Mutating a minibinder against the Stress responsive A/B Barrel Domain

Target, the Stress responsive A/B Barrel Domain: MIKHIVMWTLKEKAEGASKKENIAKMKAMLESLEDKIEEIKAFEVGVNYNDSKAAHDLLLYSEFEDKDALARYQVHPDHVKVAEFVRAVTEDRAVVDYQL

Starting binder: GNMTSAERAEELYRRLRVFIRLLEMSIEIARRMANREERAEYERVEREGRRLAAEVRVRGREAMRLGPGAPAVLERILDEVYDVMTKLQEFVGL

Structure prediction before any mutation:
């Protein structure tokens, strides 16, 4: 099982909306993927309540059977559609991929 | 019992063919998403990815002729393809 974890900071304003509005929209769009992409074995979106200097705004925790499944997820049309919005509203991204 | 080296190599080779297609799709997706400031970096990764796709088709066929050593070589080739796909995801953001 591969764990794919991504954290973002969002722009203060983007796509005609505030950071708060875009966090809510991004969370909903990400959550919609779980029903659309069969490769997803676990999928959780967390909004960070911590406002410290090191804090990111949003986290995705996801699980995939293997590297093949993760690769198919990454090119999936619904993933691409959500990624377009993510790119438009985010400022910084950090990622950790690991396997136990 | 267990999968033989030849059976394992055949499975890995089938996966490699799929991975090459996924790499090519990843290049196209990243092209669409890379912004102006990322253009030079994207083009470098694109060149690496296209060169790798061509190389690994040949290396994959050659690996299938190695007998018991084939699975290990194919696994390394798959890792190389996966690594470039990971670089391309920097432009996609998810």
């Amino acid at each position: 099982m591969i764990k794919h974890i991504v954290m973002w900071t969002l722009k203060e304003k983007a796509e005609g909306a505030s950071k708060k509005e875009n966090i809510a929209k991004m969370k909903a769009m990400l959550e919609s993927l779980e029903d659309k992409i069969e490769e997803i074995k676990a999928f959780e979106v967390g909004v960070n309540y911590n406002d410290s200097k090191a804090a990111h705004d949003l986290l995705l925790y996801s699980e995939f059977e293997d590297k093949d499944a993760l690769a198919r997820y990454q090119v999936h049309p619904d993933h691409v559609k959500v990624a377009e919005f993510v790119r438009a509203v985010t400022e910084d991204r950090a990622v950790v991929d690991y396997q136990l | 019992g267990n999968m033989t080296s030849a059976e394992r190599a055949e499975e890995l080779y089938r996966r490699l063919r799929v991975f090459i297609r996924l790499l090519e799709m990843s290049i196209e997706i990243a092209r669409r998403m890379a912004n102006r400031e990322e253009r030079a970096e994207y083009e470098r990764v694109e060149r690496e990815g296209r060169r790798l796709a061509a190389e690994v088709r040949v290396r994959g066929r050659e690996a299938m002729r190695l007998g018991p050593g084939a699975p290990a070589v194919l696994e390394r080739i798959l890792d190389e393809v996966y690594d470039v796909m990971t670089k391309l995801q920097e432009f996609v953001g998810l």

All structures and binding outcomes here are computer predictions, not measurements.

1. What does p.Thr86Gln do in the binder's third helix, where Thr86 has no steady contact with the target? Result: predicted affinity is higher, and this design becomes the reference, the best so far and the base for further mutations. Gln86 hydrogen-bonds to target Gln74, probably because its longer side chain spans a gap that threonine cannot.

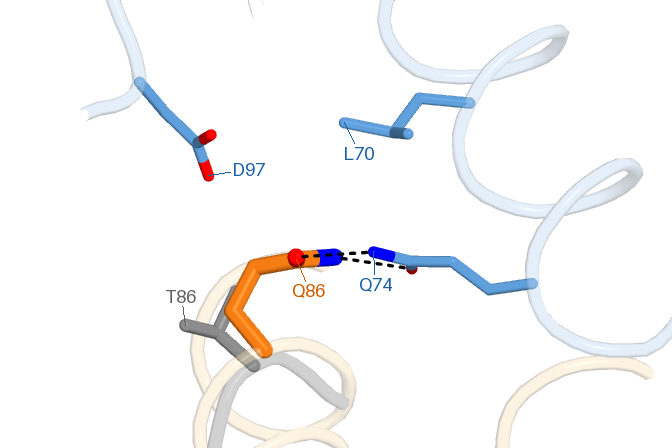
The p.Thr86Gln site, with the old side chain in gray, the new one in orange, and target Leu70, Gln74 and Asp97 in blue. Only one of the repeated predictions is pictured each time, with dashes for its possible hydrogen bonds; some don't hold up in repeat predictions, and the text doesn't count them.

2. Binder Ser26, in the first helix, just grazes target Val75. What happens with p.Ser26Phe? Result: the modelled interaction gets weaker, so serine stays. Phe26 lies against target Ala71, Gln74 and Val75, but binder Leu22 loses its contact with Ala71. The ring may be crowding out a useful neighbor.

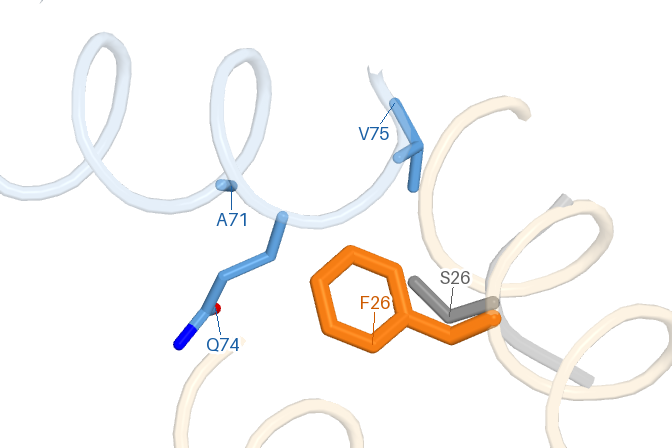
The p.Ser26Phe site with target Ala71, Gln74 and Val75.

3. How do p.Leu22Thr, p.Met25Val, p.Glu38Val and p.Leu94Phe fare together? Binder Leu22 touches target Ala71 and Arg72, Met25 touches target Val75, and second-helix Glu38 forms a salt bridge with target Arg87. The binder's terminal Leu94 nestles among target Trp8, Leu30, His79, Val82 and Ala83. Result: predicted affinity is far lower, and the reference stands. Thr22 and Val25 still reach the target and Phe94 touches more of its pocket, but the salt bridge is gone. That loss may contribute, though no single mutation can be blamed.

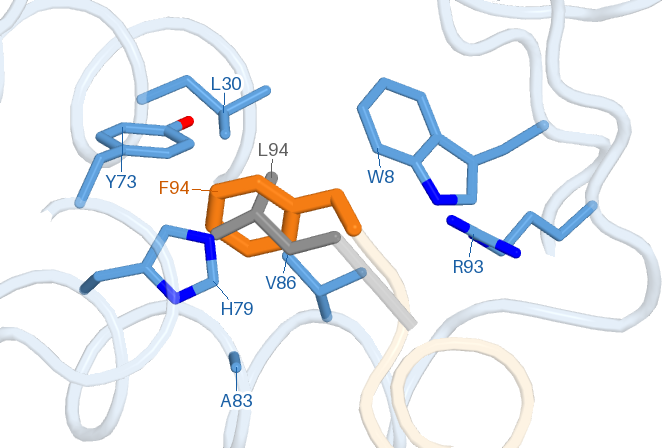
The p.Leu94Phe site with target Trp8, Leu30, Tyr73 and His79.

4. What about p.Leu22Pro, p.Glu38Leu, p.Asp79Glu and p.Leu94Arg? These alter the binder's contact with target Ala71 and Arg72, its salt bridges to Arg87 and Lys67, and its packing in the Trp8 pocket, respectively. Result: the modelled interaction gets much weaker, and the set is dropped. The binder cannot be placed reliably. Proline in a helix and a charge in a greasy pocket are both plausible causes.

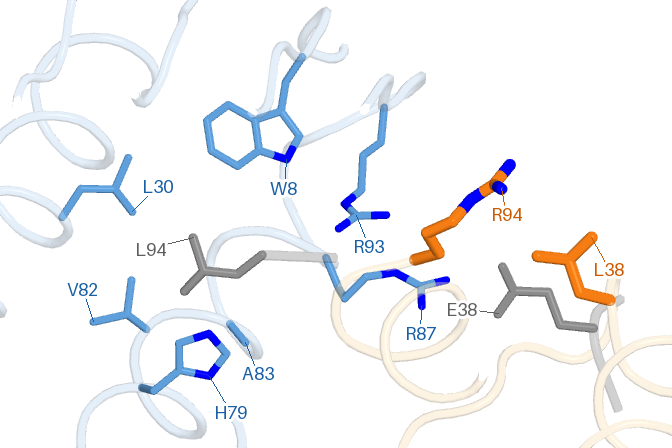
The p.Leu94Arg and p.Glu38Leu sites, overlaid on the reference pose, with target Trp8, His79 and Arg87.

5. Binder Arg15 pairs with target Asp68, Ile29 covers target Val75 and Val80, Met33 meets target Ala83, Glu84 and Arg87, and Tyr82 leans on target Lys67. What follows from p.Arg15Ala, p.Ile29Arg, p.Met33Gln and p.Tyr82Asp? Result: predicted affinity is much lower, leaving the reference in place. No dependable binding arrangement emerges. Removing a salt bridge while making three packing residues more polar probably strips away too much.

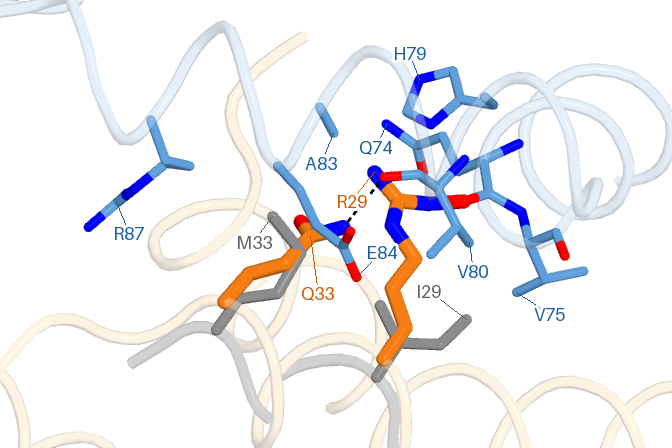
The p.Ile29Arg and p.Met33Gln sites with target Val75, Val80, Ala83 and Glu84.

6. What do p.Leu22Glu, p.Tyr82Glu, p.Gln86Asp and p.Leu94Val do? The old residues engage, in order, target Ala71 and Arg72, Lys67, Gln74, and the Trp8 pocket. Result: a far weaker modelled interaction, so none is kept. Glu22 holds its contacts, Val94 stays at the pocket, and Glu82 gains a salt bridge to target Lys67 as binder Asp79 loses its own. Asp86 gives up the Gln74 hydrogen bond and sits near target Asp97, where like charges may repel.

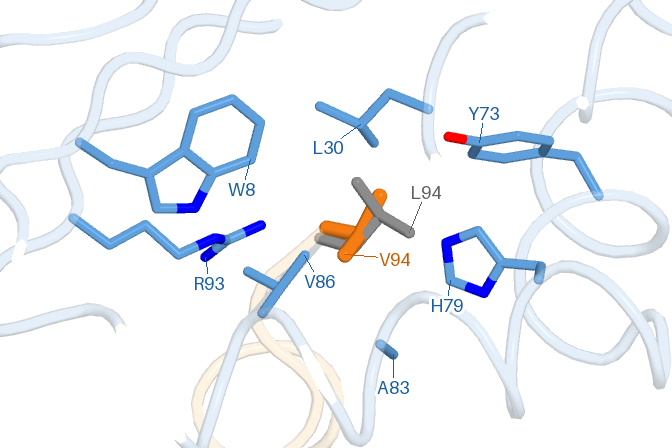
The p.Leu94Val site with target Trp8, His79, Ala83 and Val86.

7. How does the binder respond to p.Leu22Trp, p.Met33Phe, p.Gly93Asn and p.Leu94Asn? Its Leu22 and Met33 rest around target Ala71 and Ala83, while Gly93 makes a backbone hydrogen bond to target Trp8 and Leu94 occupies the adjoining pocket. Result: predicted affinity is far lower, and the reference holds. Both aromatics broaden their contacts, but the tail loses the Trp8 bond and the pocket, which may outweigh the added packing.

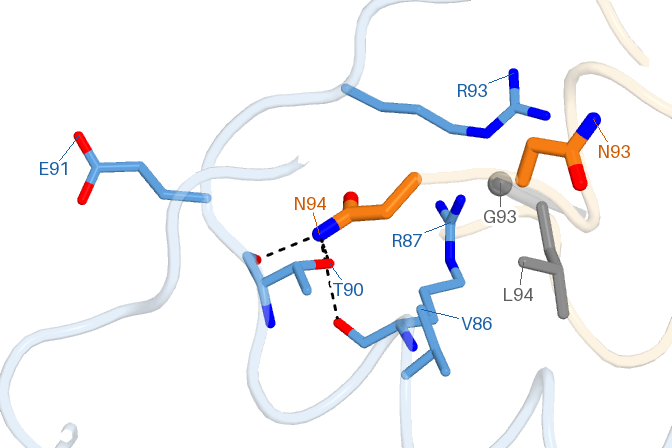
The p.Leu94Asn and p.Gly93Asn sites, with the old binder overlaid on the new pose, near target Val86, Arg87 and Arg93.

8. Binder Met85, in the third helix, rests on target Ala71. What does p.Met85His change? Result: predicted affinity is about the same, and the reference keeps methionine. His85 retains the Ala71 contact and adds a hydrogen bond to target Gln74. That bond may only repay the cost of taking polar groups out of water.

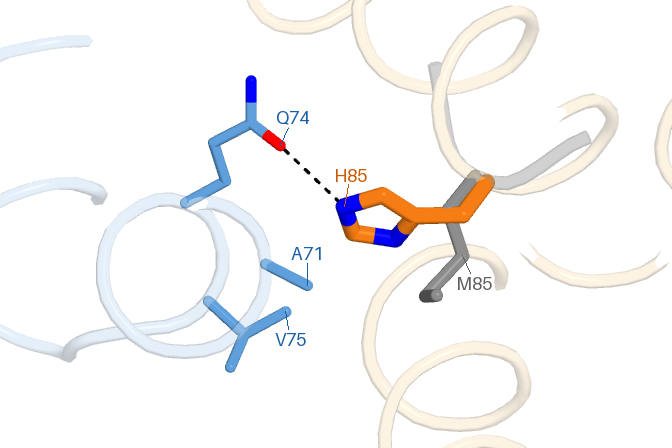
The p.Met85His site with target Ala71, Gln74 and Val75.

9. What comes of p.Met33Asn, p.Tyr82Trp, p.Gln86Thr and p.Glu90Ile? The outgoing residues supply packing around target Ala83 and on Lys67, the hydrogen bond to Gln74, and a salt bridge to Arg93. Result: the modelled interaction gets far weaker, and all are discarded. The binder's placement is too uncertain to read contacts from. Undoing the first round's mutation probably accounts for some of the loss.

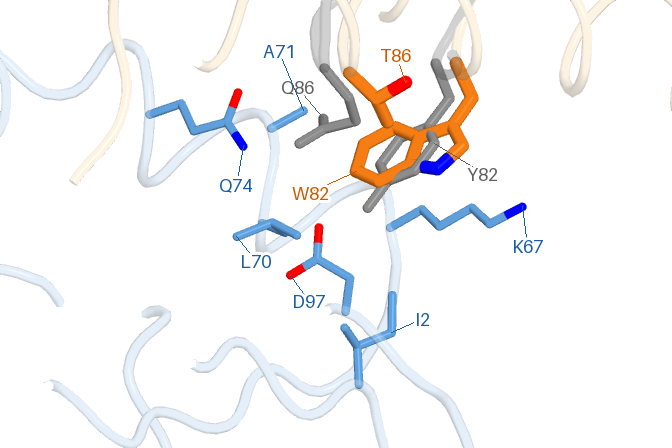
The p.Tyr82Trp and p.Gln86Thr sites with target Lys67, Leu70 and Gln74.

10. Where do p.Ile29Ser, p.Arg32Ala, p.Asn35Ser and p.Gln89Leu lead? Binder Ile29 covers target Val75 and Val80, and Gln89 touches target Gln74. Arg32 only brushes target Val80 and Glu84, as loop residue Asn35 does target Arg87. Result: much lower predicted affinity, so the reference remains. Leu89 and Ser35 keep similar contacts, but Ala32 has no steady partner and Ser29 scarcely reaches Val80. Lost hydrophobic cover over the target's valines is a likely contributor.

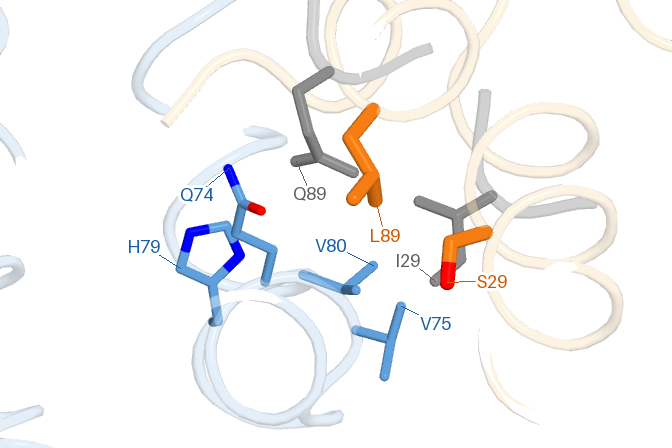
The p.Gln89Leu and p.Ile29Ser sites with target Gln74, Val75 and Val80.

11. Binder Glu90 forms a salt bridge with target Arg93. What happens when p.Glu90Gln removes its charge? Result: the modelled interaction is essentially unchanged, and glutamate stays. Gln90 only skims target Arg87 and Arg93, suggesting that this salt bridge adds little overall.

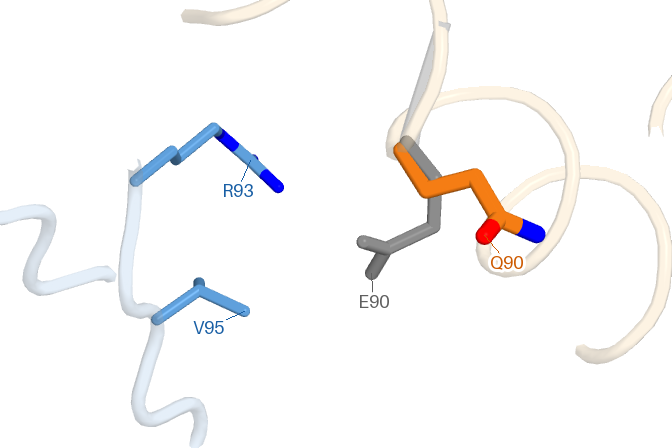
The p.Glu90Gln site with target Arg93 and Val95.

12. How about p.Ile29Tyr, p.Met33Tyr, p.Asn35Gln and p.Gln89Glu? Binder Ile29 and Met33 span target Val75, Val80, Ala83, Glu84 and Arg87, while Asn35 grazes target Arg87 and Gln89 meets target Gln74. Result: predicted affinity is far lower, and the set is rejected. All the new side chains make contact, and Gln35 hydrogen-bonds to target Arg87, but binder Phe91 loses its backbone bond to that arginine. The bulky tyrosines may shift how the binder sits.

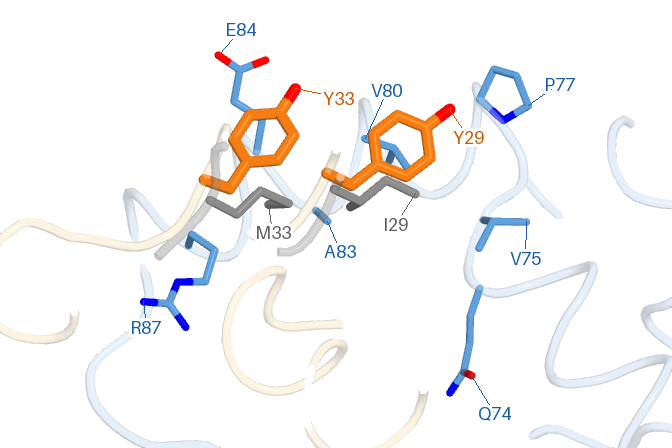
The p.Met33Tyr and p.Ile29Tyr sites with target Val75, Val80 and Glu84.

13. Binder Tyr82, in the third helix, lies against target Lys67. What does p.Tyr82Gln do alone? Result: the modelled interaction gets much weaker, so tyrosine is retained. Gln82 still touches Lys67, but binder Gln86, one helical turn away, loses its hydrogen bond to target Gln74. The ring may both cover the lysine's hydrocarbon stem and hold this helix in position.

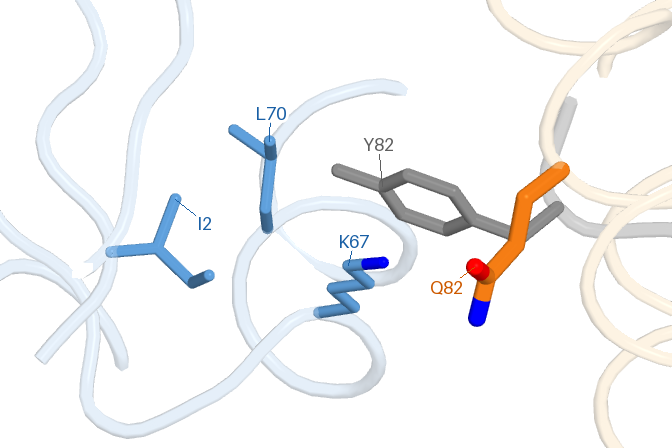
The p.Tyr82Gln site with target Ile2, Lys67 and Leu70.

14. What is the effect of p.Arg15Tyr, p.Leu22Tyr, p.Ser26Phe and p.Asn35Asp? Binder Arg15 pairs with target Asp68, Leu22 touches target Ala71 and Arg72, and Ser26 and Asn35 lightly meet target Val75 and Arg87, respectively. Result: predicted affinity is much lower, and nothing carries forward. Asp35 gains a salt bridge to target Arg87 and both Tyr22 and Phe26 reach target Val75, but the Asp68 pairing disappears. Phe26, already unfavorable alone, probably shares the blame.

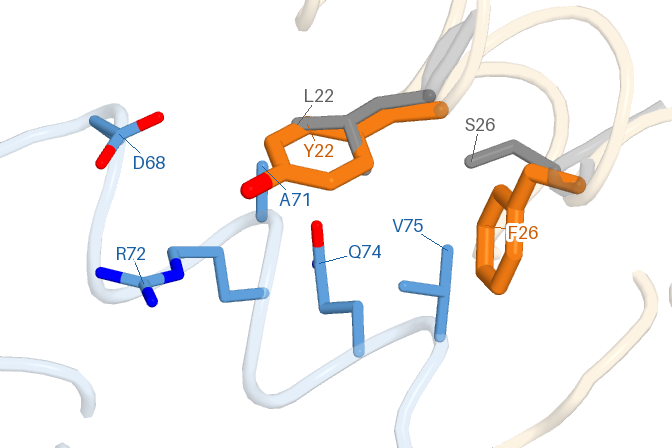
The p.Leu22Tyr and p.Ser26Phe sites with target Ala71, Arg72, Gln74 and Val75.

15. What if p.Met33Tyr, p.Glu38Arg, p.Gln89Ile and p.Leu94Asn arrive together? The old residues contact the target's Ala83 patch, Arg87, Gln74 and Trp8 pocket, in that order. Result: a much weaker modelled interaction, with the reference unchanged. No trustworthy pose is found. Arg38 might repel target Arg87, and asparagine seems a poor match for a hydrophobic pocket.

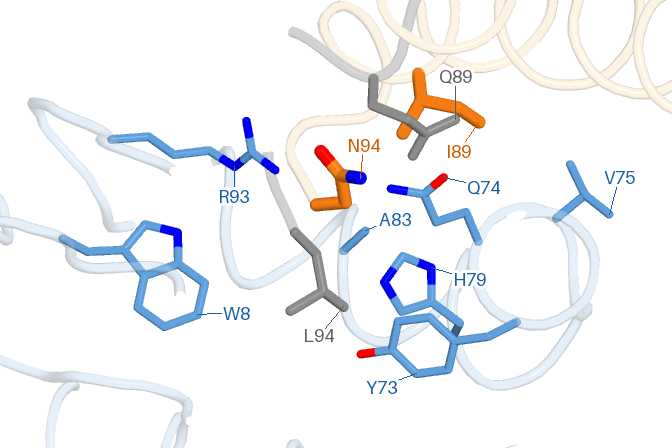
The p.Leu94Asn and p.Gln89Ile sites with target Trp8, Gln74 and His79.

16. Binder Ile29 bridges target Val75 and Val80. What does trimming one carbon with p.Ile29Val do? Result: predicted affinity is lower, and isoleucine stays. Val29 keeps the Val80 contact but loses Val75, so reaching both target valines appears to matter.

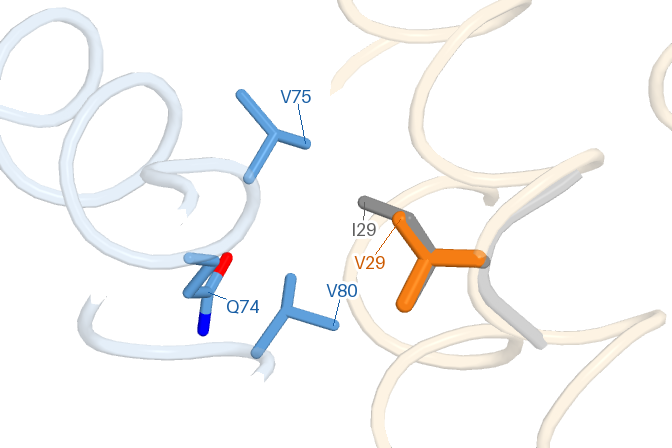
The p.Ile29Val site with target Gln74, Val75 and Val80.

17. How do p.Met25Gln, p.Met33Leu, p.Met85His and p.Leu94Ala play out? The three methionines touch target Val75, the Ala83 patch and Ala71, respectively, and Leu94 sits in the target's Trp8 pocket. Result: the modelled interaction gets stronger, and all four enter the reference. Gln25 keeps target Val75, Leu33 rests on target Ala83 and Glu84, and His85 adds a hydrogen bond to target Gln74. Ala94 touches only target Ala83 and Val86, so filling the pocket seems unnecessary. His85 alone makes little difference in round 8, and the contacts do not single out a cause.

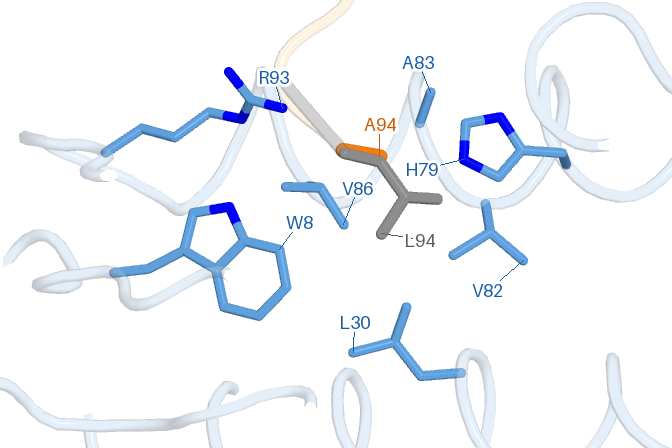
The p.Leu94Ala site with target Trp8, Ala83 and Val86.

18. What do p.Phe19Met, p.Val56Ala, p.Lys87Arg and p.Glu90Asp bring? Binder Phe19 lies on target Asp68 and Ala71, and Glu90 now only skims target Arg87 and Arg93. Binder Val56 and Lys87 have no steady target contact. Result: predicted affinity is higher, making this the reference. Met19 keeps the ring's partners, Asp90 forms a salt bridge with target Arg93, and binder Leu22 regains target Ala71, lost in the previous round. Binder positions 56 and 87 remain out of contact. Flexible methionine may let the first helix settle, but no mutation is tested separately.

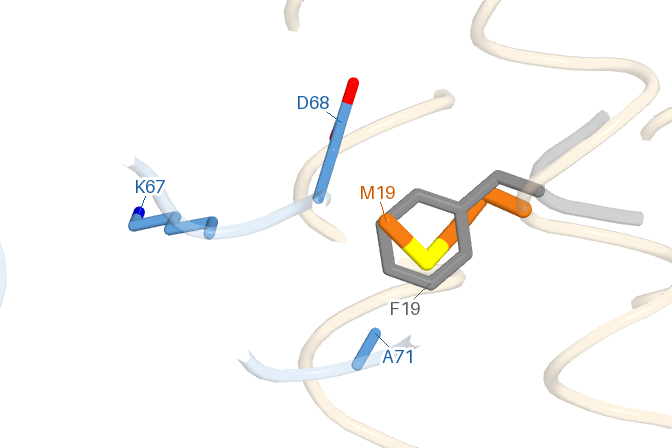
The p.Phe19Met site with target Lys67, Asp68 and Ala71.

19. Binder Leu33 rests on target Ala83 and Glu84 and makes a backbone hydrogen bond to target Arg87. What does p.Leu33Ala do? Result: the modelled interaction gets weaker, so leucine remains. Ala33 loses those interactions and merely brushes Arg87, probably because a methyl group is too short to cover this patch.

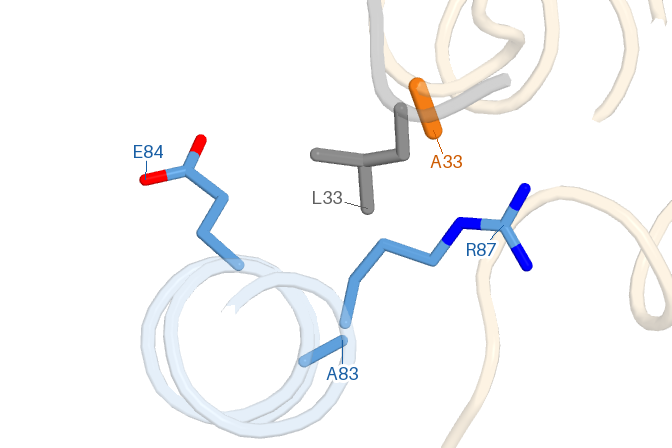
The p.Leu33Ala site with target Ala83, Glu84 and Arg87.

The best design overall comes from round 18, with far higher predicted affinity than the start and a confidently modelled interface. It carries p.Phe19Met, p.Met25Gln, p.Met33Leu, p.Val56Ala, p.Met85His, p.Thr86Gln, p.Lys87Arg, p.Glu90Asp and p.Leu94Ala.

Final binder: GNMTSAERAEELYRRLRVMIRLLEQSIEIARRLANREERAEYERVEREGRRLAAEARVRGREAMRLGPGAPAVLERILDEVYDVHQRLQDFVGA

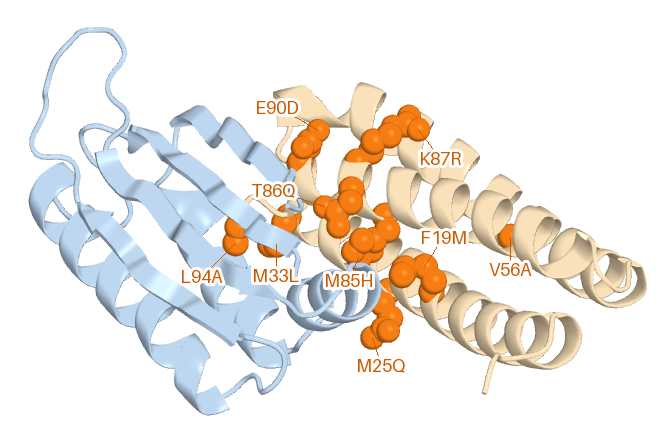
The final complex, with the target in pale blue, the binder in pale orange, and side chains that differ from the start as orange spheres.

So what does this target want? Along the binder's first helix, the predictions favor medium-sized hydrophobic side chains. Single mutations support Ile29 across target Val75 and Val80, and Leu33 on target Ala83 and Glu84. Met19 and Leu22 around target Ala71 fit the same pattern on less direct evidence, while position 26 does better with serine than phenylalanine.

On the third helix, they favor Tyr82 against target Lys67 and Gln86 hydrogen-bonded to target Gln74, which binder His85 and Gln89 also contact. The best design keeps salt bridges from Arg15, Arg32, Glu38 and Asp90 to target Asp68, Glu84, Arg87 and Arg93, respectively, although removing the charge at 90 changes little. Its tail makes backbone hydrogen bonds from Phe91 and Gly93 to target Arg87 and Trp8, and alanine suffices at 94.

The predictions most clearly discourage shortening binder residue 29 or 33, placing phenylalanine at 26, and trading Tyr82 for glutamine. Combined mutations also cast suspicion on proline at 22, aromatics at 22 or 33, an acid at 86, and a polar or charged residue at 94. Extra contacts alone do not ensure higher predicted affinity, especially when they displace existing ones.